Interviewer: The target is the tRNA(fMet)-specific endonuclease VapC: MIYVLDTHVLIWYFIGSKRLKRKLREKIEEVRNAGGRLLVPTIVLAEALAIAEKGKVKFDFQDMYQLIKNESEFEIISFSPEILEEVLHTQIPEIHDRIIVATAKFYKAWILTKDKIIRESGEVEKL

The starting nanobody, numbered sequentially like the target, is: QVQLQESGGGLVQAGGSLRLSCAASGTTSSIKSMGWYRQAPGKERELVAGINSYGIRNYADSVKGRFTISRDNAKNTVYLQMNSLKPEDTAVYYCAVGDDLNLDLNPSKLYWGQGTQVTVSS

This is the structural model for those sequences.
């Protein structure tokens, strides 16, 4: 099973936020323990950096980034021209979410998200 | 029960360095986060730095770049390296631990040390 993490799920997981539902946290831990694949799009990392720099959520971005780079269960996925082709066929209003969903579609992945618009879109499998 | 032992405080000249240590003992298997708070006379206790069991850290803006928190999981010990100390850093420093990964710790869920005095003279 392949899973894509959206920006808030990624941040909430690593900082231990109670905003991340227990079911989603347990799924991430299950995938990591089973040697599954957790995809982190570069747009998600860019958004996480912006959130850390604005100070709305207190965490060290470099700590999170180094953990992601060094853990084999996490795979950083570039925003490629091939994924841009998928974006053209993805009906999500906000462009950052659209890129995240298109990445999940490209990899035949499920998405780990709390975003109601993404969950209700029917564009991609979700948990 | 968790017991916390702080050490490393003292008197130092401005621009100097200190390293605080806090060792946790007792029922430590539930500890998911550790951190340092400080309280200057007449002020409220404030978070200085925190670290969770994943190794994600946070810092108060006033200490960012000068203070470094680190953790030795095998010893259940947290450290605070304090460099470029200023008179404004003078306070009692408290070690705190929690059973939650959440770095925005609410004090009601924390176990506290007794505190160690840090005095920075100009």
């Amino acid at each position: 099973m392949i899973y894509v993490l959206d920006t808030h799920v990624l941040i909430w997981y690593f900082i231990g936020s109670k905003r991340l539902k227990r079911k989603l946290r347990e799924k991430i831990e299950e995938v990591r323990n089973a040697g599954g694949r957790l995809l982190v799009p570069t747009i998600v990392l860019a958004e996480a950096l912006a959130i850390a720099e604005k100070g709305k959520v207190k965490f060290d971005f470099q700590d999170m980034y180094q953990l992601i780079k060094n853990e084999s269960e996490f795979e950083i996925i570039s925003f490629s021209p091939e994924i841009l082709e998928e974006v053209l066929h993805t009906q999500i209003p906000e462009i950052h979410d659209r890129i995240i969903v298109a990445t999940a579609k490209f990899y035949k992945a499920w998405i780990l998200t709390k975003d109601k618009i993404i969950r209700e879109s029917g564009e991609v499998e979700k948990l | 029960q968790v017991q916390l032992q702080e050490s490393g405080g003292g008197l130092v000249q401005a621009g100097g360095s200190l390293r605080l240590s806090c060792a946790a003992s007792g029922t430590t298997s539930s500890i998911k986060s550790m951190g340092w708070y400080r309280q200057a006379p007449g002020k409220e206790r404030e978070l200085v730095a925190g670290i969770n069991s994943y190794g994600i850290r946070n810092y108060a803006d006033s200490v960012k770049g000068r203070f470094t928190i680190s953790r030795d999981n095998a010893k259940n010990t947290v450290y605070l390296q304090m460099n470029s100390l200023k008179p404004e850093d003078t306070a009692v420093y408290y070690c705190a631990v929690g059973d939650d990964l959440n770095l925005d710790l609410n004090p009601s869920k924390l176990y506290w040390g007794q505190g160690t005095q840090v005095t920075v003279s100009s």

Designer: Every structure and binding outcome here comes from a prediction model rather than a measurement.

Interviewer: What happens with leucine in place of the binder's Asp104, in CDR3?

Designer: It is predicted to be severely damaging. Asp104 has no steady target contact, yet the variant cannot be placed reliably, so the contacts offer no explanation.

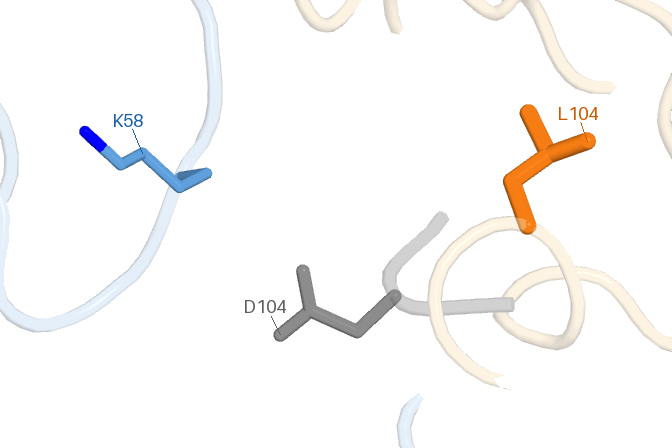
Leucine replacing Asp104 near target Lys58, overlaid on the earlier pose, with the old side chain gray, the new orange and target residues blue. Here and below, any dashes link polar atoms that lie close in one sampled model; the description keeps to bonds found in a majority of the models.

Interviewer: And isoleucine in place of Leu101, in the same loop?

Designer: That is computed to be strongly unfavorable. Leu101 only grazes the target's Ile15, Gly16 and Arg25, but with isoleucine no convincing complex emerges. The two are equally large, so shape may matter.

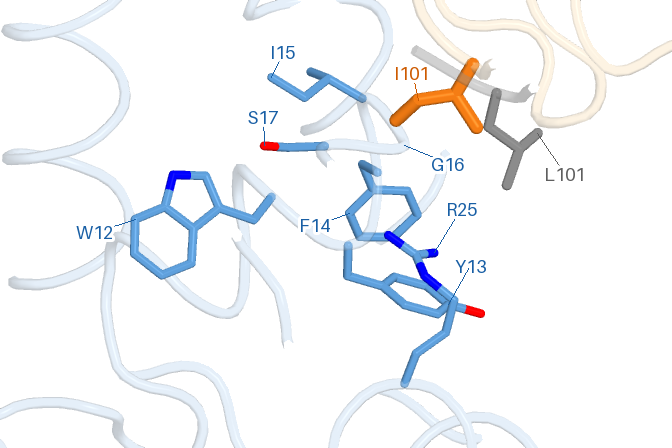
Isoleucine replacing Leu101, overlaid on the earlier pose, with target Ile15, Gly16 and Arg25.

Interviewer: What about threonine in place of Leu101, with glutamate in place of Lys109, also in CDR3?

Designer: The pair is predicted to be advantageous and becomes the working design. Thr101 keeps leucine's light touch, while Glu109 forms a salt bridge with target Lys18, where Lys109 had no steady partner. Opposite charges plausibly help, though neither swap can take sole credit. Threonine branches like isoleucine, so branching alone cannot explain the previous result.

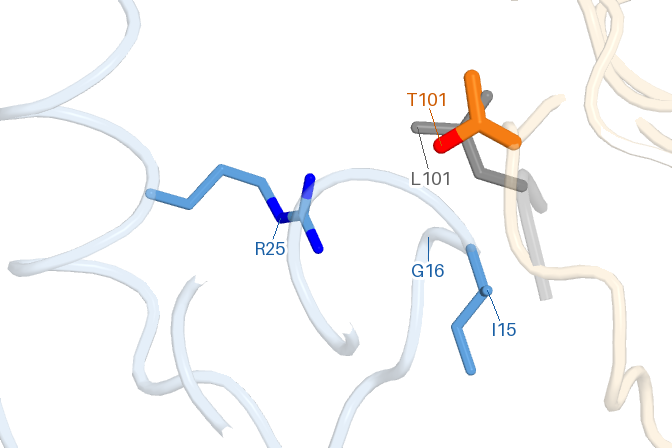
Threonine replacing Leu101 beside target Ile15, Gly16 and Arg25.

Interviewer: Suppose threonine goes in place of Arg57, in CDR2, and lysine returns in place of Glu109?

Designer: That variant is far less likely to bind, by the model, and has no dependable pose. Arg57 makes a salt bridge with target Asp63, and its backbone hydrogen-bonds to Asp60 and Asp63. The swaps remove the charges behind both that bridge and the one to Lys18, so either could be responsible.

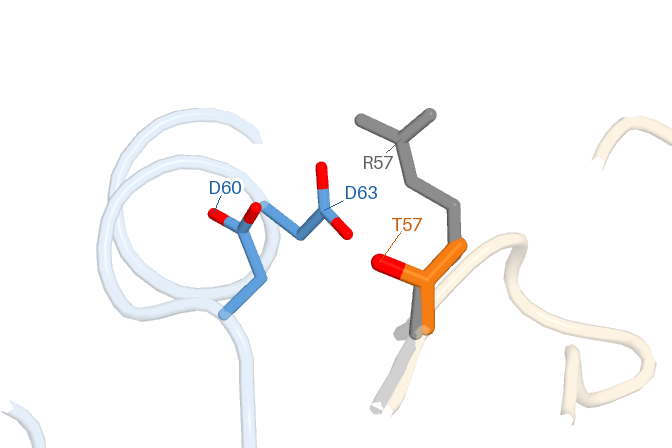
Threonine replacing Arg57, overlaid on the earlier pose, with target Asp60 and Asp63.

Interviewer: How does serine fare in place of Leu103, in CDR3?

Designer: It is computed to be highly unfavorable. Leu103 rests against target Ile15, and their backbones share a hydrogen bond. The serine variant finds no reliable placement. Serine has the same backbone groups, so leucine's nonpolar bulk probably holds them in position.

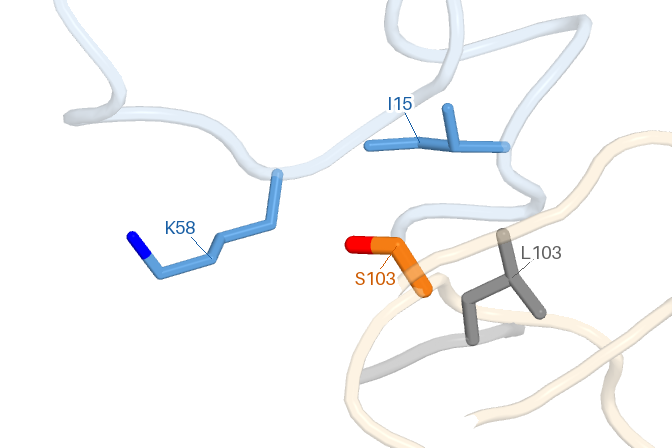
Serine replacing Leu103, overlaid on the earlier pose, with target Ile15 and Lys58.

Interviewer: And in CDR2, arginine in place of Tyr54 with tryptophan in place of Arg57?

Designer: Together they are predicted to be very damaging, leaving the pose uncertain. Tyr54 lies against the target's Tyr13 and Phe14 and hydrogen-bonds to Tyr13 and Glu29. Arginine lacks its aromatic ring, and tryptophan cannot supply Arg57's charge to Asp63, though the two effects cannot be separated.

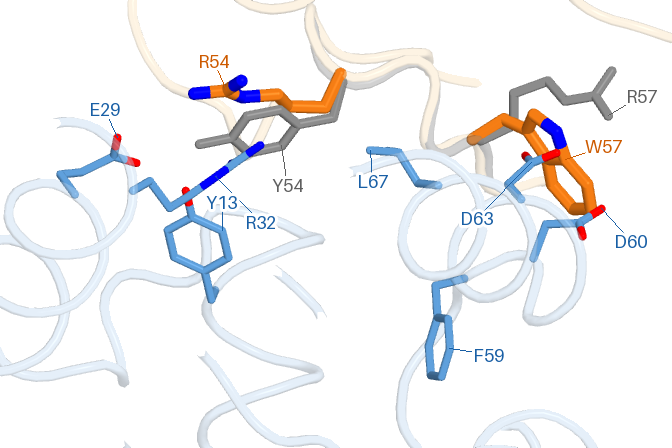
Arginine replacing Tyr54 and tryptophan replacing Arg57, overlaid on the earlier pose, with target Tyr13, Glu29, Asp60 and Asp63.

Interviewer: What does alanine do in place of Asn58, in CDR2?

Designer: It makes the nanobody more likely to bind, by the model, and joins the working design. Both residues sit against the target's own Lys58. A methyl group apparently suffices there, perhaps sparing the cost of partly burying a polar amide.

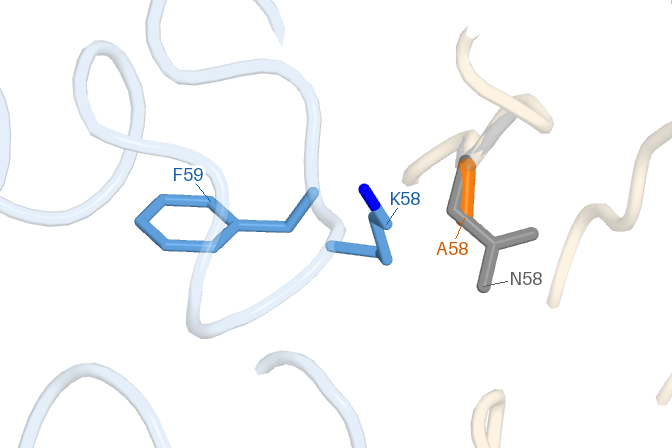
Alanine replacing Asn58 beside target Lys58 and Phe59.

Interviewer: What about threonine in place of Arg57 by itself?

Designer: That is computed to be strongly unfavorable, and the model cannot settle on a complex. Glu109 stays this time, so changing Arg57 is enough. Short, neutral threonine presumably cannot replace the long, positive side chain that pairs with target Asp63.

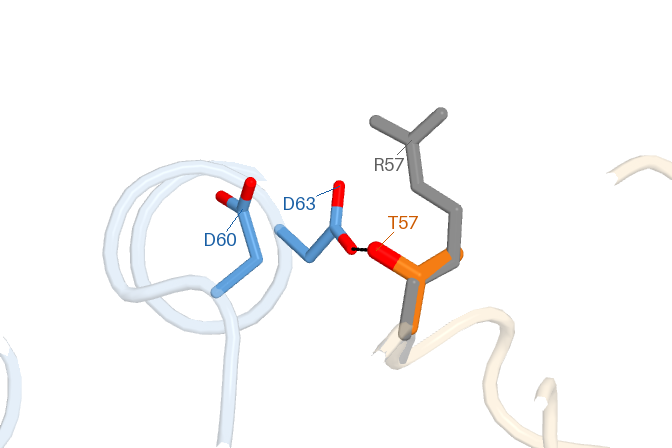
Threonine replacing Arg57 near target Asp60 and Asp63.

Interviewer: And serine in place of Ile56, with tryptophan in place of Tyr59, both in CDR2?

Designer: The model rates this variant far less likely to bind. Ile56 nestles against target Phe14, Asp63 and Met64, whereas Tyr59 just brushes Lys58. No trustworthy pose remains. Losing isoleucine's hydrophobic packing is a plausible cause, but the bulkier tryptophan may contribute.

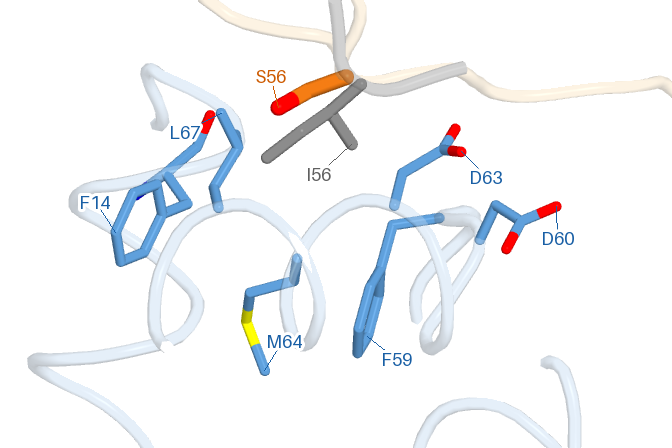
Serine replacing Ile56 and tryptophan replacing Tyr59, overlaid on the earlier pose, with target Phe14, Asp63 and Met64.

Interviewer: What comes of serine in place of Leu105, in CDR3?

Designer: This swap is predicted to be advantageous, so the working design now carries Thr101, Glu109, Ala58 and Ser105. Neither leucine nor serine steadily touches the target, leaving the gain unexplained by contacts. A small polar residue may simply suit the loop better.

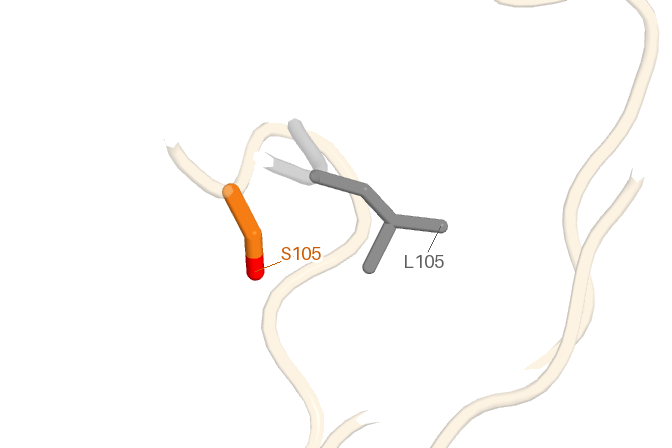
Serine replacing Leu105, with no target residue close enough to draw.

Interviewer: On that background, what about serine in place of Leu103?

Designer: It is computed to be unfavorable, though less so than before. Ser103 leans on target Lys58, giving up the packing and backbone bond with Ile15. The binder also loses Tyr54's hydrogen bond to Glu29, Asp100's salt bridge to Lys18 and Asn102's packing on Gly16. Leucine seems to steady more than its own contact.

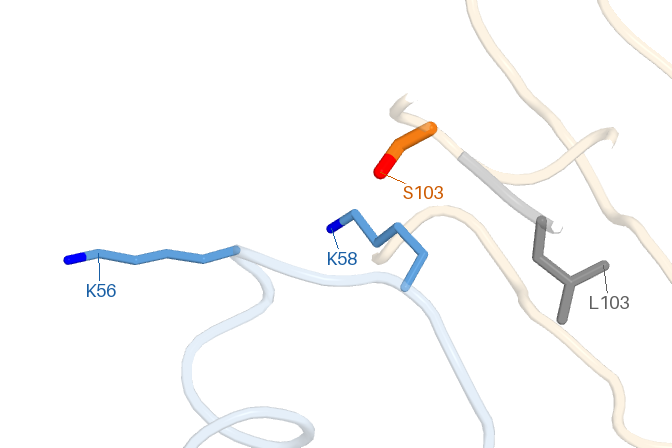
Serine replacing Leu103 near target Lys56 and Lys58, with the old binder overlaid on the new pose.

Interviewer: And serine in place of Leu103 with glutamate in place of Asn106, also in CDR3?

Designer: The combination is predicted to be damaging. Ser103 has no steady contact, and Glu106 only skims target Lys18, where Asn106 had no partner. The binder's Tyr54 gains packing on Leu67 and its Asp104 a salt bridge to Arg19. These apparently cannot offset losing the Ile15 contacts and, again, those to Glu29, Lys18 and Gly16.

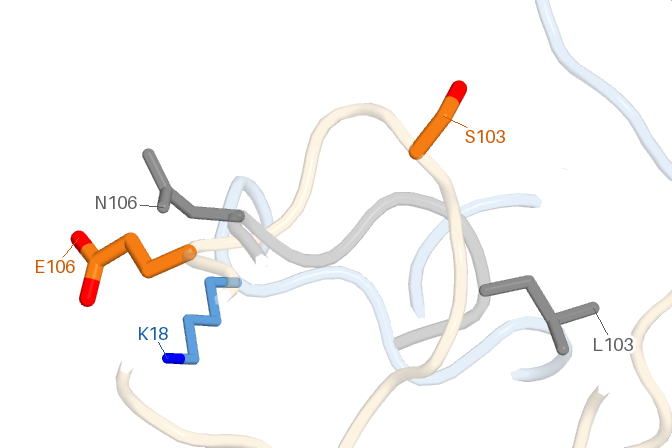
Serine replacing Leu103 and glutamate replacing Asn106, with target Lys18 and the old binder overlaid on the new pose.

Interviewer: What about serine in place of Leu103 with leucine in place of Asp104?

Designer: That variant is much less likely to bind, by the model. Neither new residue holds a target contact, and both the grip on Ile15 and Asp100's bridge to Lys18 disappear. Moving the leucine one position along does not recover its role.

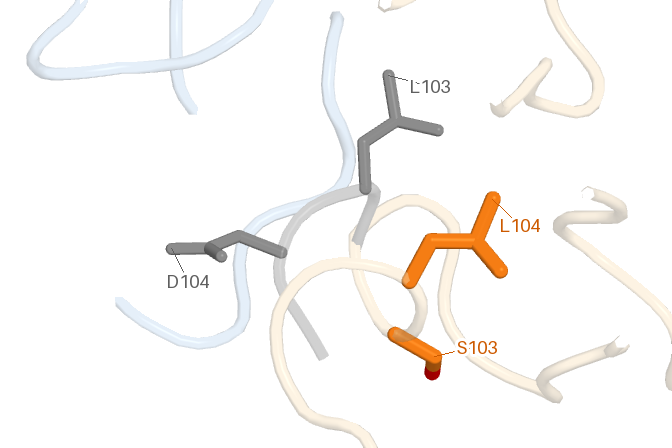
Serine replacing Leu103 and leucine replacing Asp104, with the old binder overlaid on the new pose and no target residue close enough to draw.

Interviewer: And glutamate in place of Asn106 alone?

Designer: The swap is computed to be unfavorable. Glu106 again only grazes target Lys18. The binder's Asp104 now touches and hydrogen-bonds to Ser17, but Tyr54 loses its hydrogen bond to Tyr13. An acid near a lysine is no guarantee of a salt bridge.

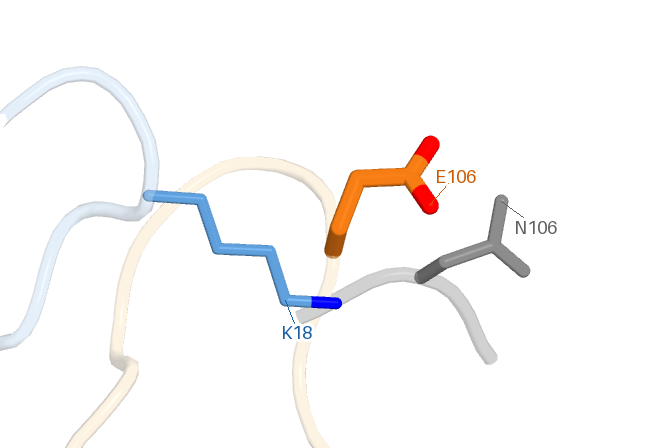
Glutamate replacing Asn106 near target Lys18.

Interviewer: How does leucine in place of Asp104 fare in the present working design?

Designer: It is predicted to be damaging, though less severely than at the start. Neither side chain steadily contacts the target, yet Asp100's bridge to Lys18 and Leu103's backbone bond to Ile15 vanish. Aspartate may help shape CDR3 so that its neighbours reach their partners.

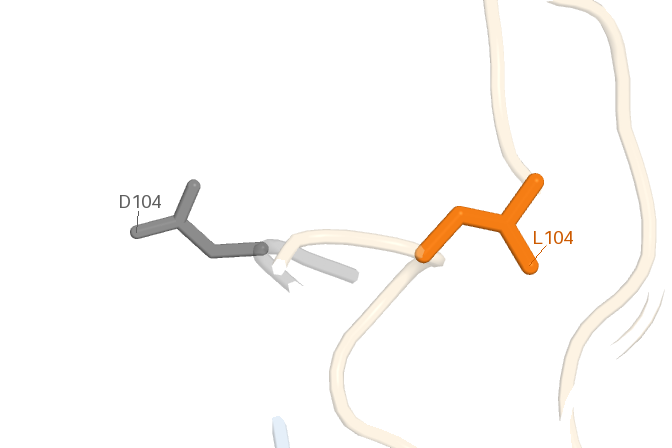
Leucine replacing Asp104, with the old binder overlaid on the new pose and no target residue close enough to draw.

Interviewer: And lysine in place of Ser30, in CDR1?

Designer: The nanobody becomes less likely to bind, by the model. Neither residue engages the target steadily, so contacts do not account for it.

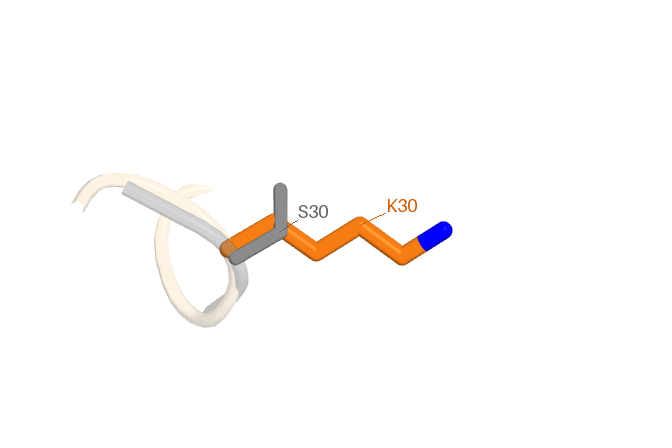
Lysine replacing Ser30, with no target residue close enough to draw.

Interviewer: Which design comes out best overall?

Designer: The one with Ala58, Thr101, Ser105 and Glu109. It is far more likely to bind than the start, by the model, with a moderately confident interface. Its sequence is: QVQLQESGGGLVQAGGSLRLSCAASGTTSSIKSMGWYRQAPGKERELVAGINSYGIRAYADSVKGRFTISRDNAKNTVYLQMNSLKPEDTAVYYCAVGDDTNLDSNPSELYWGQGTQVTVSS

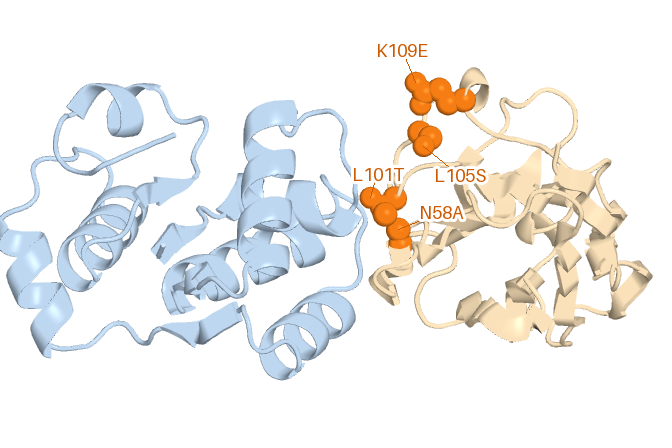
The final complex, with the target pale blue, the binder pale orange and side chains that differ from the start as orange spheres.

Interviewer: So what does this target want from a binder?

Designer: The predictions favor a CDR2 with aromatic Tyr54 against target Tyr13 and Phe14, hydrophobic Ile56 against Phe14 and Met64, and positive Arg57 paired with Asp63. Of these, only Arg57 is changed alone. The binder's Asn52 adds a hydrogen bond to the backbone of target Phe14. In CDR3, they favor nonpolar Leu103 on target Ile15, with Asn102 against Gly16.

The target's lysines take acidic partners: framework Asp61 for Lys58 and CDR3 Asp100 for Lys18. Glu109's bridge to Lys18 is not among the final design's main contacts. Small side chains suit binder positions 58 and 105.

The predictions argue against removing Arg57's charge, shrinking Leu103 to serine, or introducing Ile101, Leu104, Glu106 or Lys30. Even a residue with no steady target contact, such as Asp104, can be worth keeping.